Client: The target is limonene-1,2-epoxide hydrolase from Actinomycetes, with this sequence: MTEPDYPDRETVRQTVLSYVKGLENSEFDAVADLFTDDAFYSHPPFDPDSPKRAEVKGREALRALLKGRRGTRKWHHEIQSLFVADDRCLIEGIVREFEGGPIRSSFAGAGTFDGEGRISRWVAYRSVPAIGESLE

The starting design is an 85-residue minibinder: SDDDDDDEKAKKEFLSKLLKILSDFQEELKKEGGNADINKYFKKLVDALDSYYDENGKDPPEDVKSIFFKIFEEIQKEVEEAKKQ

This is the structural model for those sequences.
Amino acid sequence: MTEPDYPDRETVRQTVLSYVKGLENSEFDAVADLFTDDAFYSHPPFDPDSPKRAEVKGREALRALLKGRRGTRKWHHEIQSLFVADDRCLIEGIVREFEGGPIRSSFAGAGTFDGEGRISRWVAYRSVPAIGESLE
Amino acid sequence: SDDDDDDEKAKKEFLSKLLKILSDFQEELKKEGGNADINKYFKKLVDALDSYYDENGKDPPEDVKSIFFKIFEEIQKEVEEAKKQ
Repeated sequence: MTEPDYPDRETVRQTVLSYVKGLENSEFDAVADLFTDDAFYSHPPFDPDSPKRAEVKGREALRALLKGRRGTRKWHHEIQSLFVADDRCLIEGIVREFEGGPIRSSFAGAGTFDGEGRISRWVAYRSVPAIGESLE
Repeated sequence: SDDDDDDEKAKKEFLSKLLKILSDFQEELKKEGGNADINKYFKKLVDALDSYYDENGKDPPEDVKSIFFKIFEEIQKEVEEAKKQ
């Protein structure tokens, strides 16, 4: 019995980078196309006053979510860590108002991938205020 | 002003598209139950957003986007509930 075919590690890395950059640049079709047809996606509330996470099942539901919700602001993401093992990844970093600007928040993400390196599950986390601000 | 009239017309057309999408979805859900083709309706929602942006150079206002997300969430919820029966 052969081992399961895990996605190529560099392919996973490039997919994650494309996801982050695509969101930052409002390339929502390209971002949605990084996901499997039946992917699960969960993101902190886009409305800061909402108690509900933004959760969808399926690439087309995700496309509708992204196009309906994102693109009103251009945040700059700085990736601090990206770990890839087997079919999983963990990413963390910070969000600035613009490159070199004030920090808005900390972020993290956990991803699962199919054998071709497409995202089958993505769970995003946000910390507001950003990690470390209380030590100022 | 002409700009205010254009904005109101664009909102009305967008809301009309959303209401038709919801109506068509509910009719298909009655016929197909959990087998309704939910992706077709999400594609229609995306088409409505793209058309609005193409015609107006901007996204719909927040009060109108609120209605969009209400319809989006209702469709997703109703299909998932139908699949559990």

Where do they meet?

Consultant: Mainly along the target's helical stretch from Glu60 to Arg69, and at the strand around Val56. The binder's second helix lies against Glu60, Ala61, Arg63, Ala64 and Lys67. Its third helix reaches Glu55 and Val56 and covers Ala61, Ala64, Leu65, Gly68 and Arg69. Every structure and binding outcome here is a computational prediction, not a measurement.

Client: What does p.Lys43Arg do to the binder?

Consultant: It is predicted to bind far worse. Lys43, in the second helix, rests against the target's Glu60. Arginine keeps the positive charge, but the design has no reliable placement on the target, so charge alone seems insufficient here.

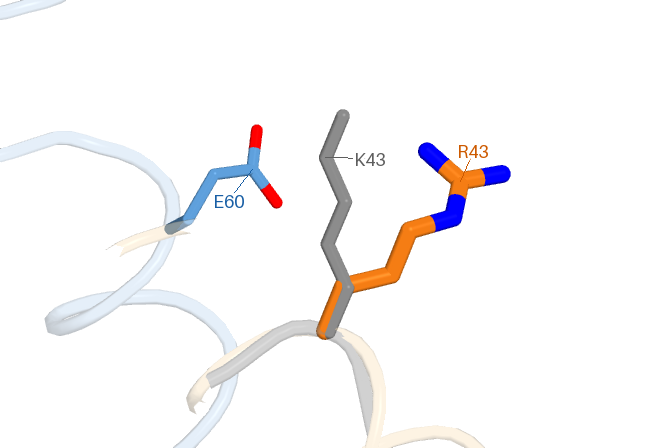
The p.Lys43Arg mutation overlaid on the parent pose near Glu60, with the old side chain gray, the new one orange and target residues blue. Here and below, any dashes link polar atoms that lie close in one sampled model; the discussion ignores those that don't recur across predictions.

Client: And p.Gln76Arg, in the third helix?

Consultant: Computed binding goes down sharply. Gln76 hydrogen-bonds to the backbone of the target's Glu55 and touches Val56. With arginine, the binding position becomes uncertain. A longer, positive side chain may fit poorly beside a strand that carries Lys57.

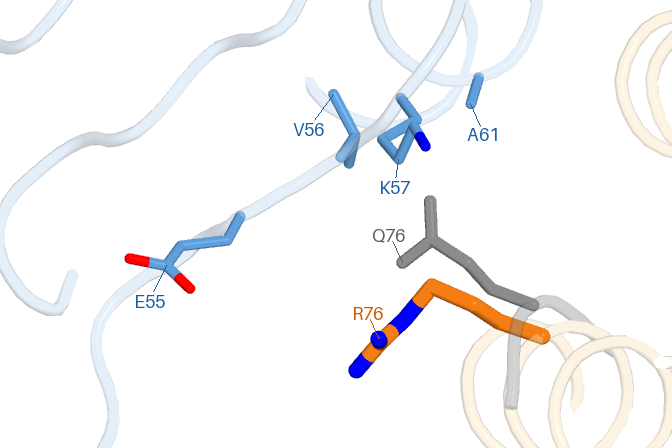
The p.Gln76Arg mutation overlaid on the parent pose, with the target's Glu55, Val56, Lys57 and Ala61.

Client: How does p.Asn39Arg fare?

Consultant: It is predicted to destabilize the complex severely. Asn39, in the second helix, touches the target's Glu60. Arginine could in principle pair with that acid, but no dependable arrangement emerges. It may be too large for the spot.

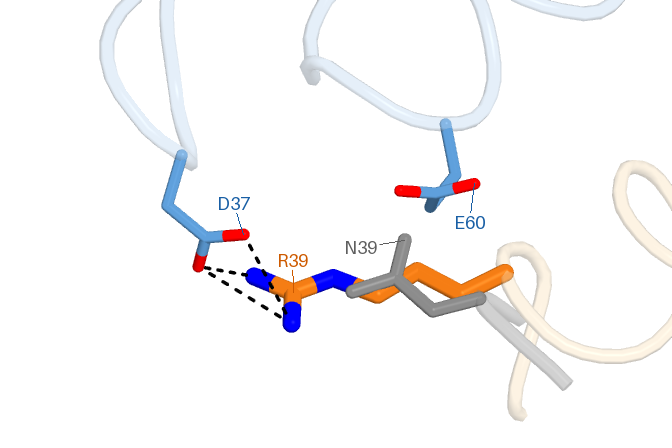
The p.Asn39Arg mutation near the target's Asp37 and Glu60.

Client: What about p.Phe68Leu?

Consultant: This design is predicted to bind much more weakly. The third helix's Phe68 lies over the target's Gly68, and leucine leaves the docking unresolved. Glycine has no side chain, so it exposes backbone that a flat ring may cover better.

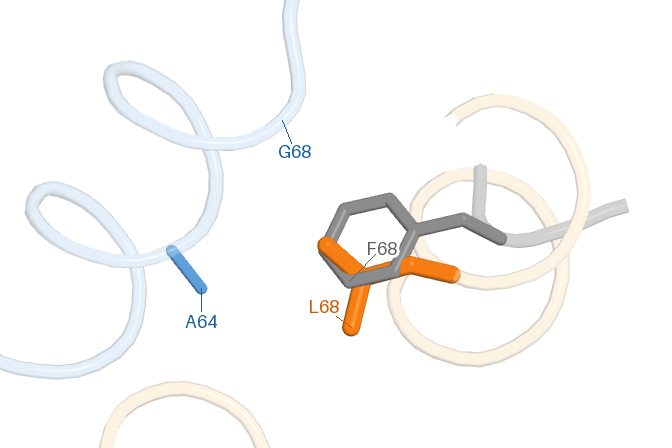
The p.Phe68Leu mutation beside the target's Ala64 and Gly68.

Client: And the same substitution one turn along, p.Phe72Leu?

Consultant: That one is predicted to bind better. Phe72 contacts the target's Val56, Ala61, Ala64 and Leu65, and leucine keeps all but Val56. Meanwhile, the binder's Tyr53 gains contact with the target's Arg70, and Phe68 with Ala64. A smaller hydrophobic group may let the helices settle more snugly. This design becomes the parent sequence.

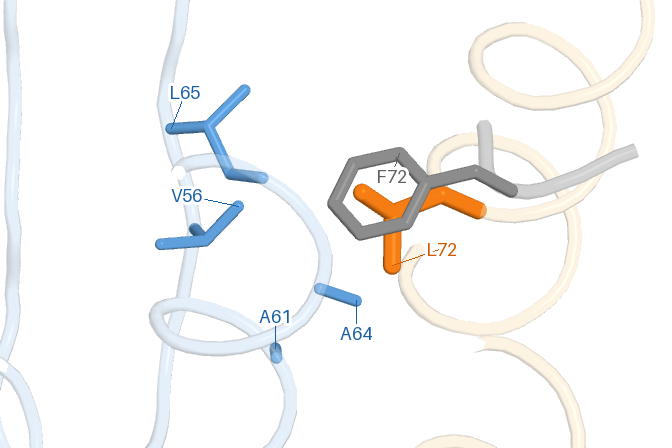
The p.Phe72Leu mutation among the target's Val56, Ala61, Ala64 and Leu65.

Client: On that parent sequence, what does p.Asn39Tyr do?

Consultant: Computed binding falls steeply. Asparagine sits against the target's Glu60, whereas tyrosine yields no trustworthy model of the complex. Since arginine also fares badly, limited room is a plausible explanation.

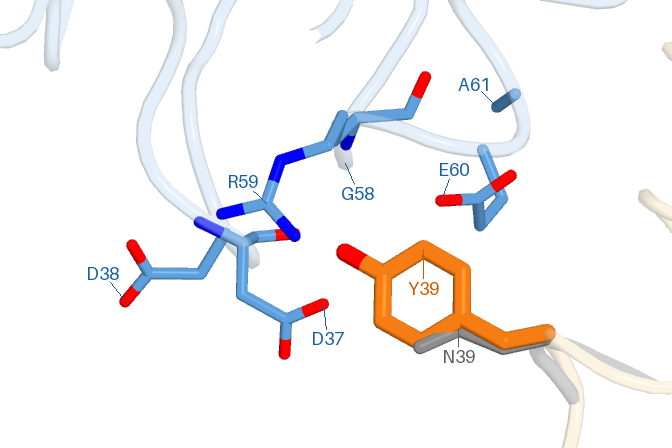
The p.Asn39Tyr mutation overlaid on the parent pose, near the target's Asp37, Asp38 and Gly58 through Ala61.

Client: What happens with p.Asp50Gln?

Consultant: The design is predicted to bind far more weakly. Asp50, in the second helix, forms a salt bridge with the target's Lys67. Neutral glutamine cannot supply that charge pairing, and the binder's placement becomes unreliable, suggesting that the bridge helps anchor it.

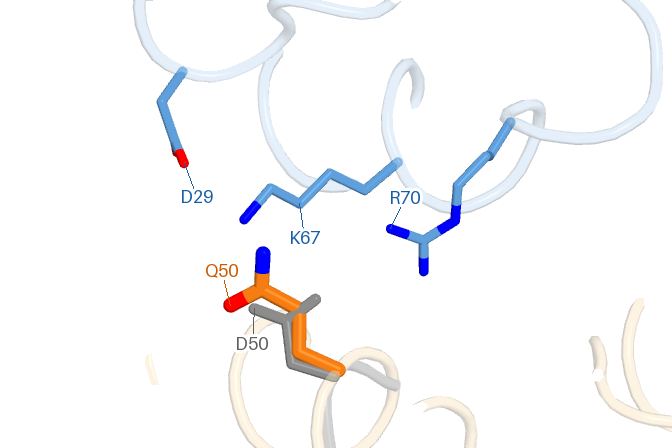
The p.Asp50Gln mutation overlaid on the parent pose, with the target's Asp29, Lys67 and Arg70.

Client: How about p.Val46Glu?

Consultant: It is predicted to bind worse. Val46, in the second helix, nestles against the target's Arg63, Ala64 and Lys67. Glutamate keeps those contacts and adds a salt bridge to Lys67, but brings its negative charge close to Glu60. The binder's Phe69 gains the target's Phe46, while Lys43 loses Glu60 and Leu72 loses Ala61. Repulsion may outweigh the new bridge.

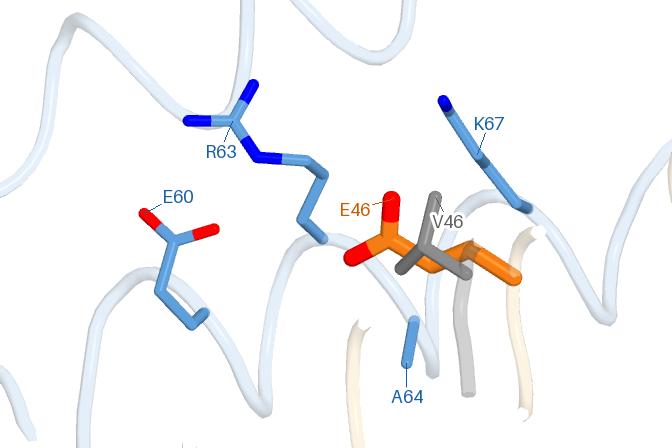
The p.Val46Glu mutation among the target's Glu60, Arg63, Ala64 and Lys67.

Client: What does p.Glu73Asp do?

Consultant: Computed binding drops a long way. In the parent sequence, the third helix's Glu73 forms a salt bridge with Lys52 in a target loop. Aspartate makes no lasting contact, the binder shifts, and its Leu72 leaves Ala61. The charge is unchanged, so the shorter reach probably matters.

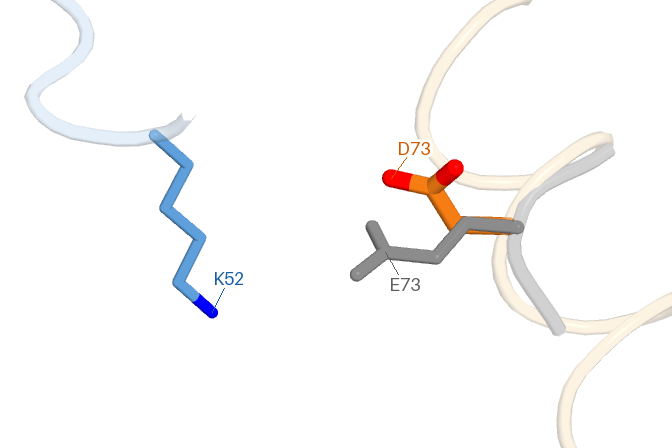
The p.Glu73Asp mutation beside the target's Lys52.

Client: And p.Gln76Glu?

Consultant: This mutation is predicted to destabilize the complex. In the current parent sequence, Gln76 touches the target's Val56 and hydrogen-bonds to the backbone of Lys57. Glutamate does both too, although the binder's Leu72 loses Ala61. The contacts offer no clear explanation.

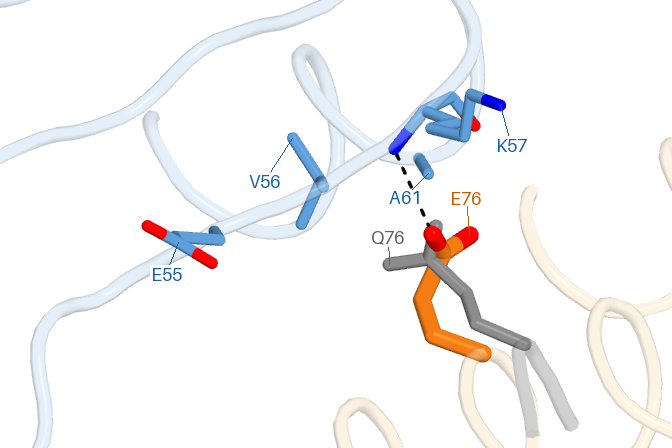
The p.Gln76Glu mutation beside the target's Glu55, Val56, Lys57 and Ala61.

Client: What comes of p.Phe68Ile?

Consultant: It is predicted to bind much worse. Phe68 now covers the target's Ala64 and Gly68, and isoleucine gives no convincing docked structure. As with leucine, a branched hydrocarbon seems a poor substitute for a ring on this shallow surface.

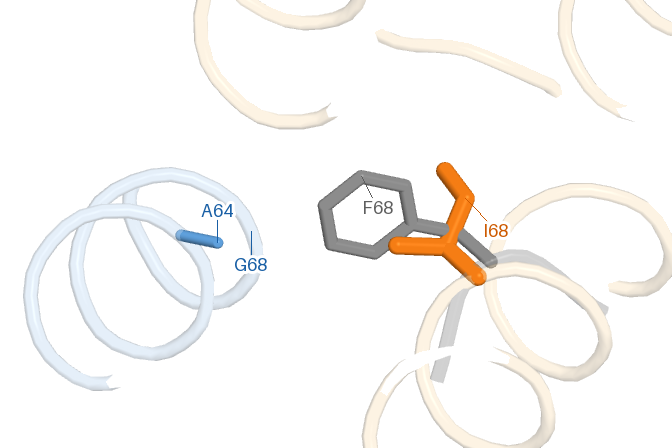
The p.Phe68Ile mutation overlaid on the parent pose, with the target's Ala64 and Gly68.

Client: How does p.Tyr53Lys turn out?

Consultant: Computed binding goes down heavily. Tyr53, in the second helix, leans against the target's Arg70, and with lysine the binder's position is in doubt. Aromatic rings suit arginine neighbors, whereas another positive charge may be repelled.

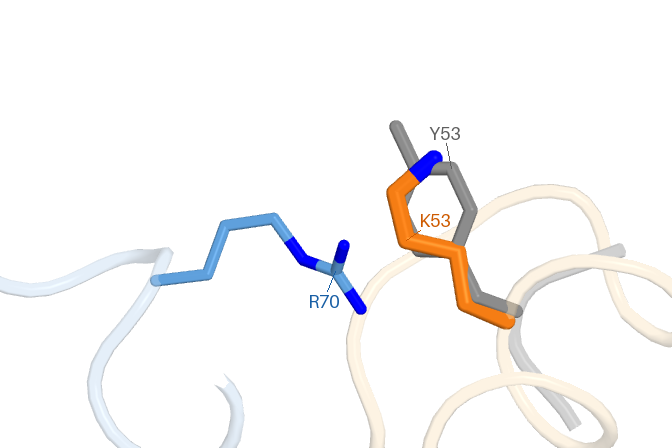
The p.Tyr53Lys mutation overlaid on the parent pose beside the target's Arg70.

Client: What about p.Phe68Tyr?

Consultant: The design is predicted to bind more tightly. Tyrosine preserves the ring's contacts with the target's Ala64 and Gly68 and adds a hydrogen bond to the Ala64 backbone. That bond plausibly explains the gain, which comes even though the binder's Leu72 loses Ala61. The mutation joins p.Phe72Leu in the parent sequence.

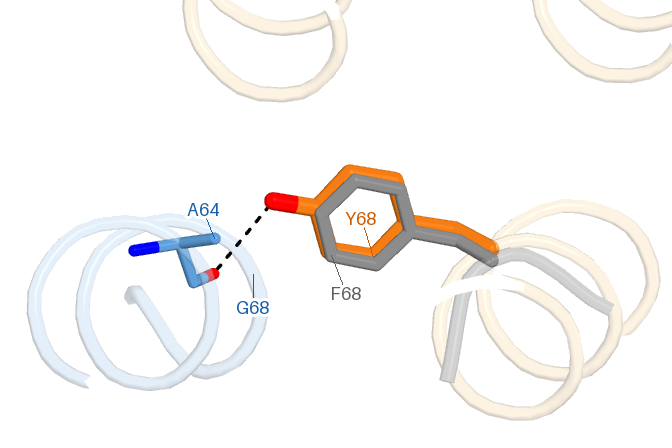
The p.Phe68Tyr mutation beside the target's Ala64 and Gly68.

Client: And p.Phe42Leu?

Consultant: Computed binding stays about the same. Phe42, in the second helix, touches the target's Glu60 and Ala61, as does leucine. The binder's Lys43 loses Glu60 and Val46 loses Arg63, at little apparent cost. A ring seems dispensable here, but the parent sequence keeps phenylalanine.

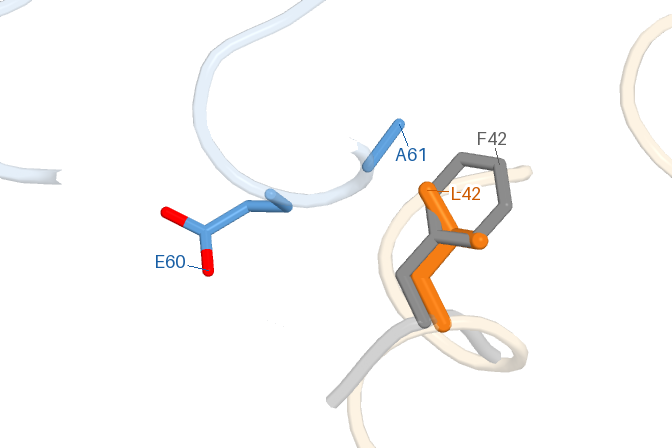
The p.Phe42Leu mutation beside the target's Glu60 and Ala61.

Client: What does p.Asp59Ala do?

Consultant: It is predicted to stabilize the complex. Asp59, in a binder loop, forms a salt bridge with the target's Arg70, which alanine only grazes. The binder's Phe69 gains the target's Phe46, while Lys65 loses a hydrogen bond to the Gly68 backbone. These contacts don't readily explain the improvement, though an exposed salt bridge can be worth little in water. The mutation is carried into the parent sequence.

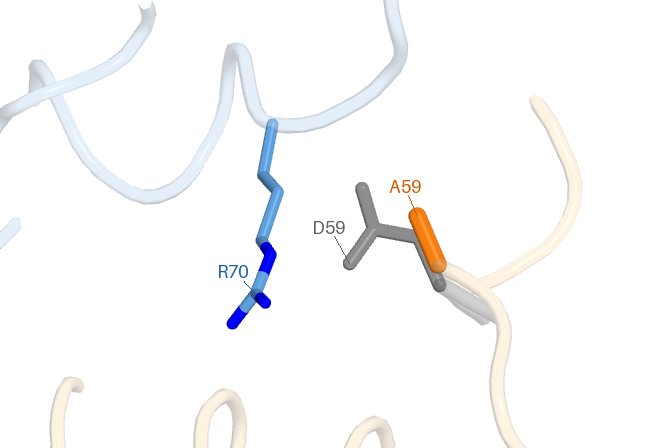
The p.Asp59Ala mutation beside the target's Arg70.

Client: And p.Phe42Tyr?

Consultant: It is predicted to bind about as well as the parent sequence. Phe42 now contacts the target's Glu60, Ala61 and Ala64. Tyrosine keeps Glu60 and Ala61 without adding a hydrogen bond, and the binder's Lys43 loses Glu60. The position again looks tolerant, and phenylalanine stays.

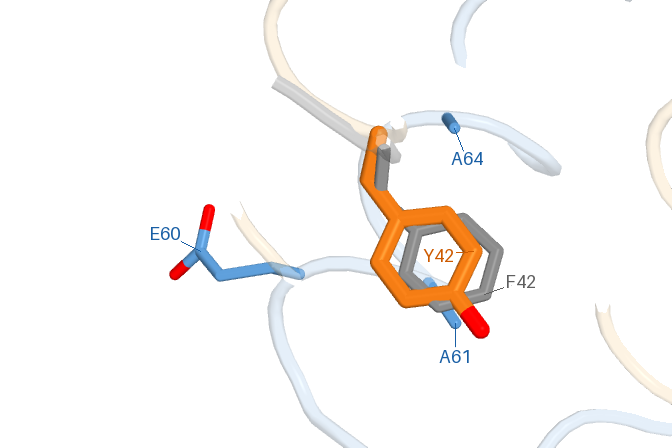
The p.Phe42Tyr mutation beside the target's Glu60, Ala61 and Ala64.

Client: Which design is best overall?

Consultant: The one carrying p.Asp59Ala+p.Phe68Tyr+p.Phe72Leu. It is predicted to bind far better than the starting design, with a confidently modelled interface. Its sequence is: SDDDDDDEKAKKEFLSKLLKILSDFQEELKKEGGNADINKYFKKLVDALDSYYDENGKAPPEDVKSIYFKILEEIQKEVEEAKKQ

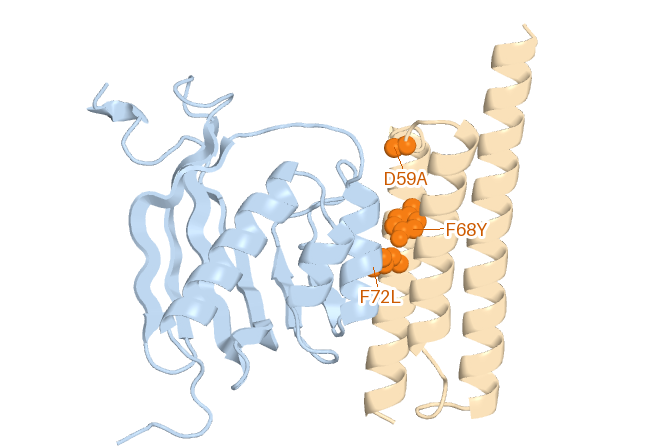
The final complex, with the target pale blue, the binder pale orange and side chains differing from the start as orange spheres.

Client: So what does this target want from a binder?

Consultant: The predictions favor close hydrophobic coverage of the target's helix around Ala64, Leu65 and Gly68. On the binder, that means leucine at 72, an aromatic ring at 68, preferably tyrosine for its backbone hydrogen bond, and valine over glutamate at 46. Position 42 accepts phenylalanine, leucine or tyrosine. Phe69 also reaches the target's Phe46, though no mutation tests it.

Around that core, they favor Asp50 pairing with the target's Lys67, Glu73 reaching Lys52, Tyr53 against Arg70, and neutral Gln76 at the strand. Asn39 and Lys43 are best kept beside Glu60, and alanine is preferred to aspartate at 59.

They argue against bulky residues at 39, arginine at 43, either arginine or glutamate at 76, lysine at 53, leucine or isoleucine at 68, neutralizing Asp50 and shortening Glu73. Judge each salt bridge in its surroundings, since computed binding falls when one is added at 46 and rises when one is removed at 59.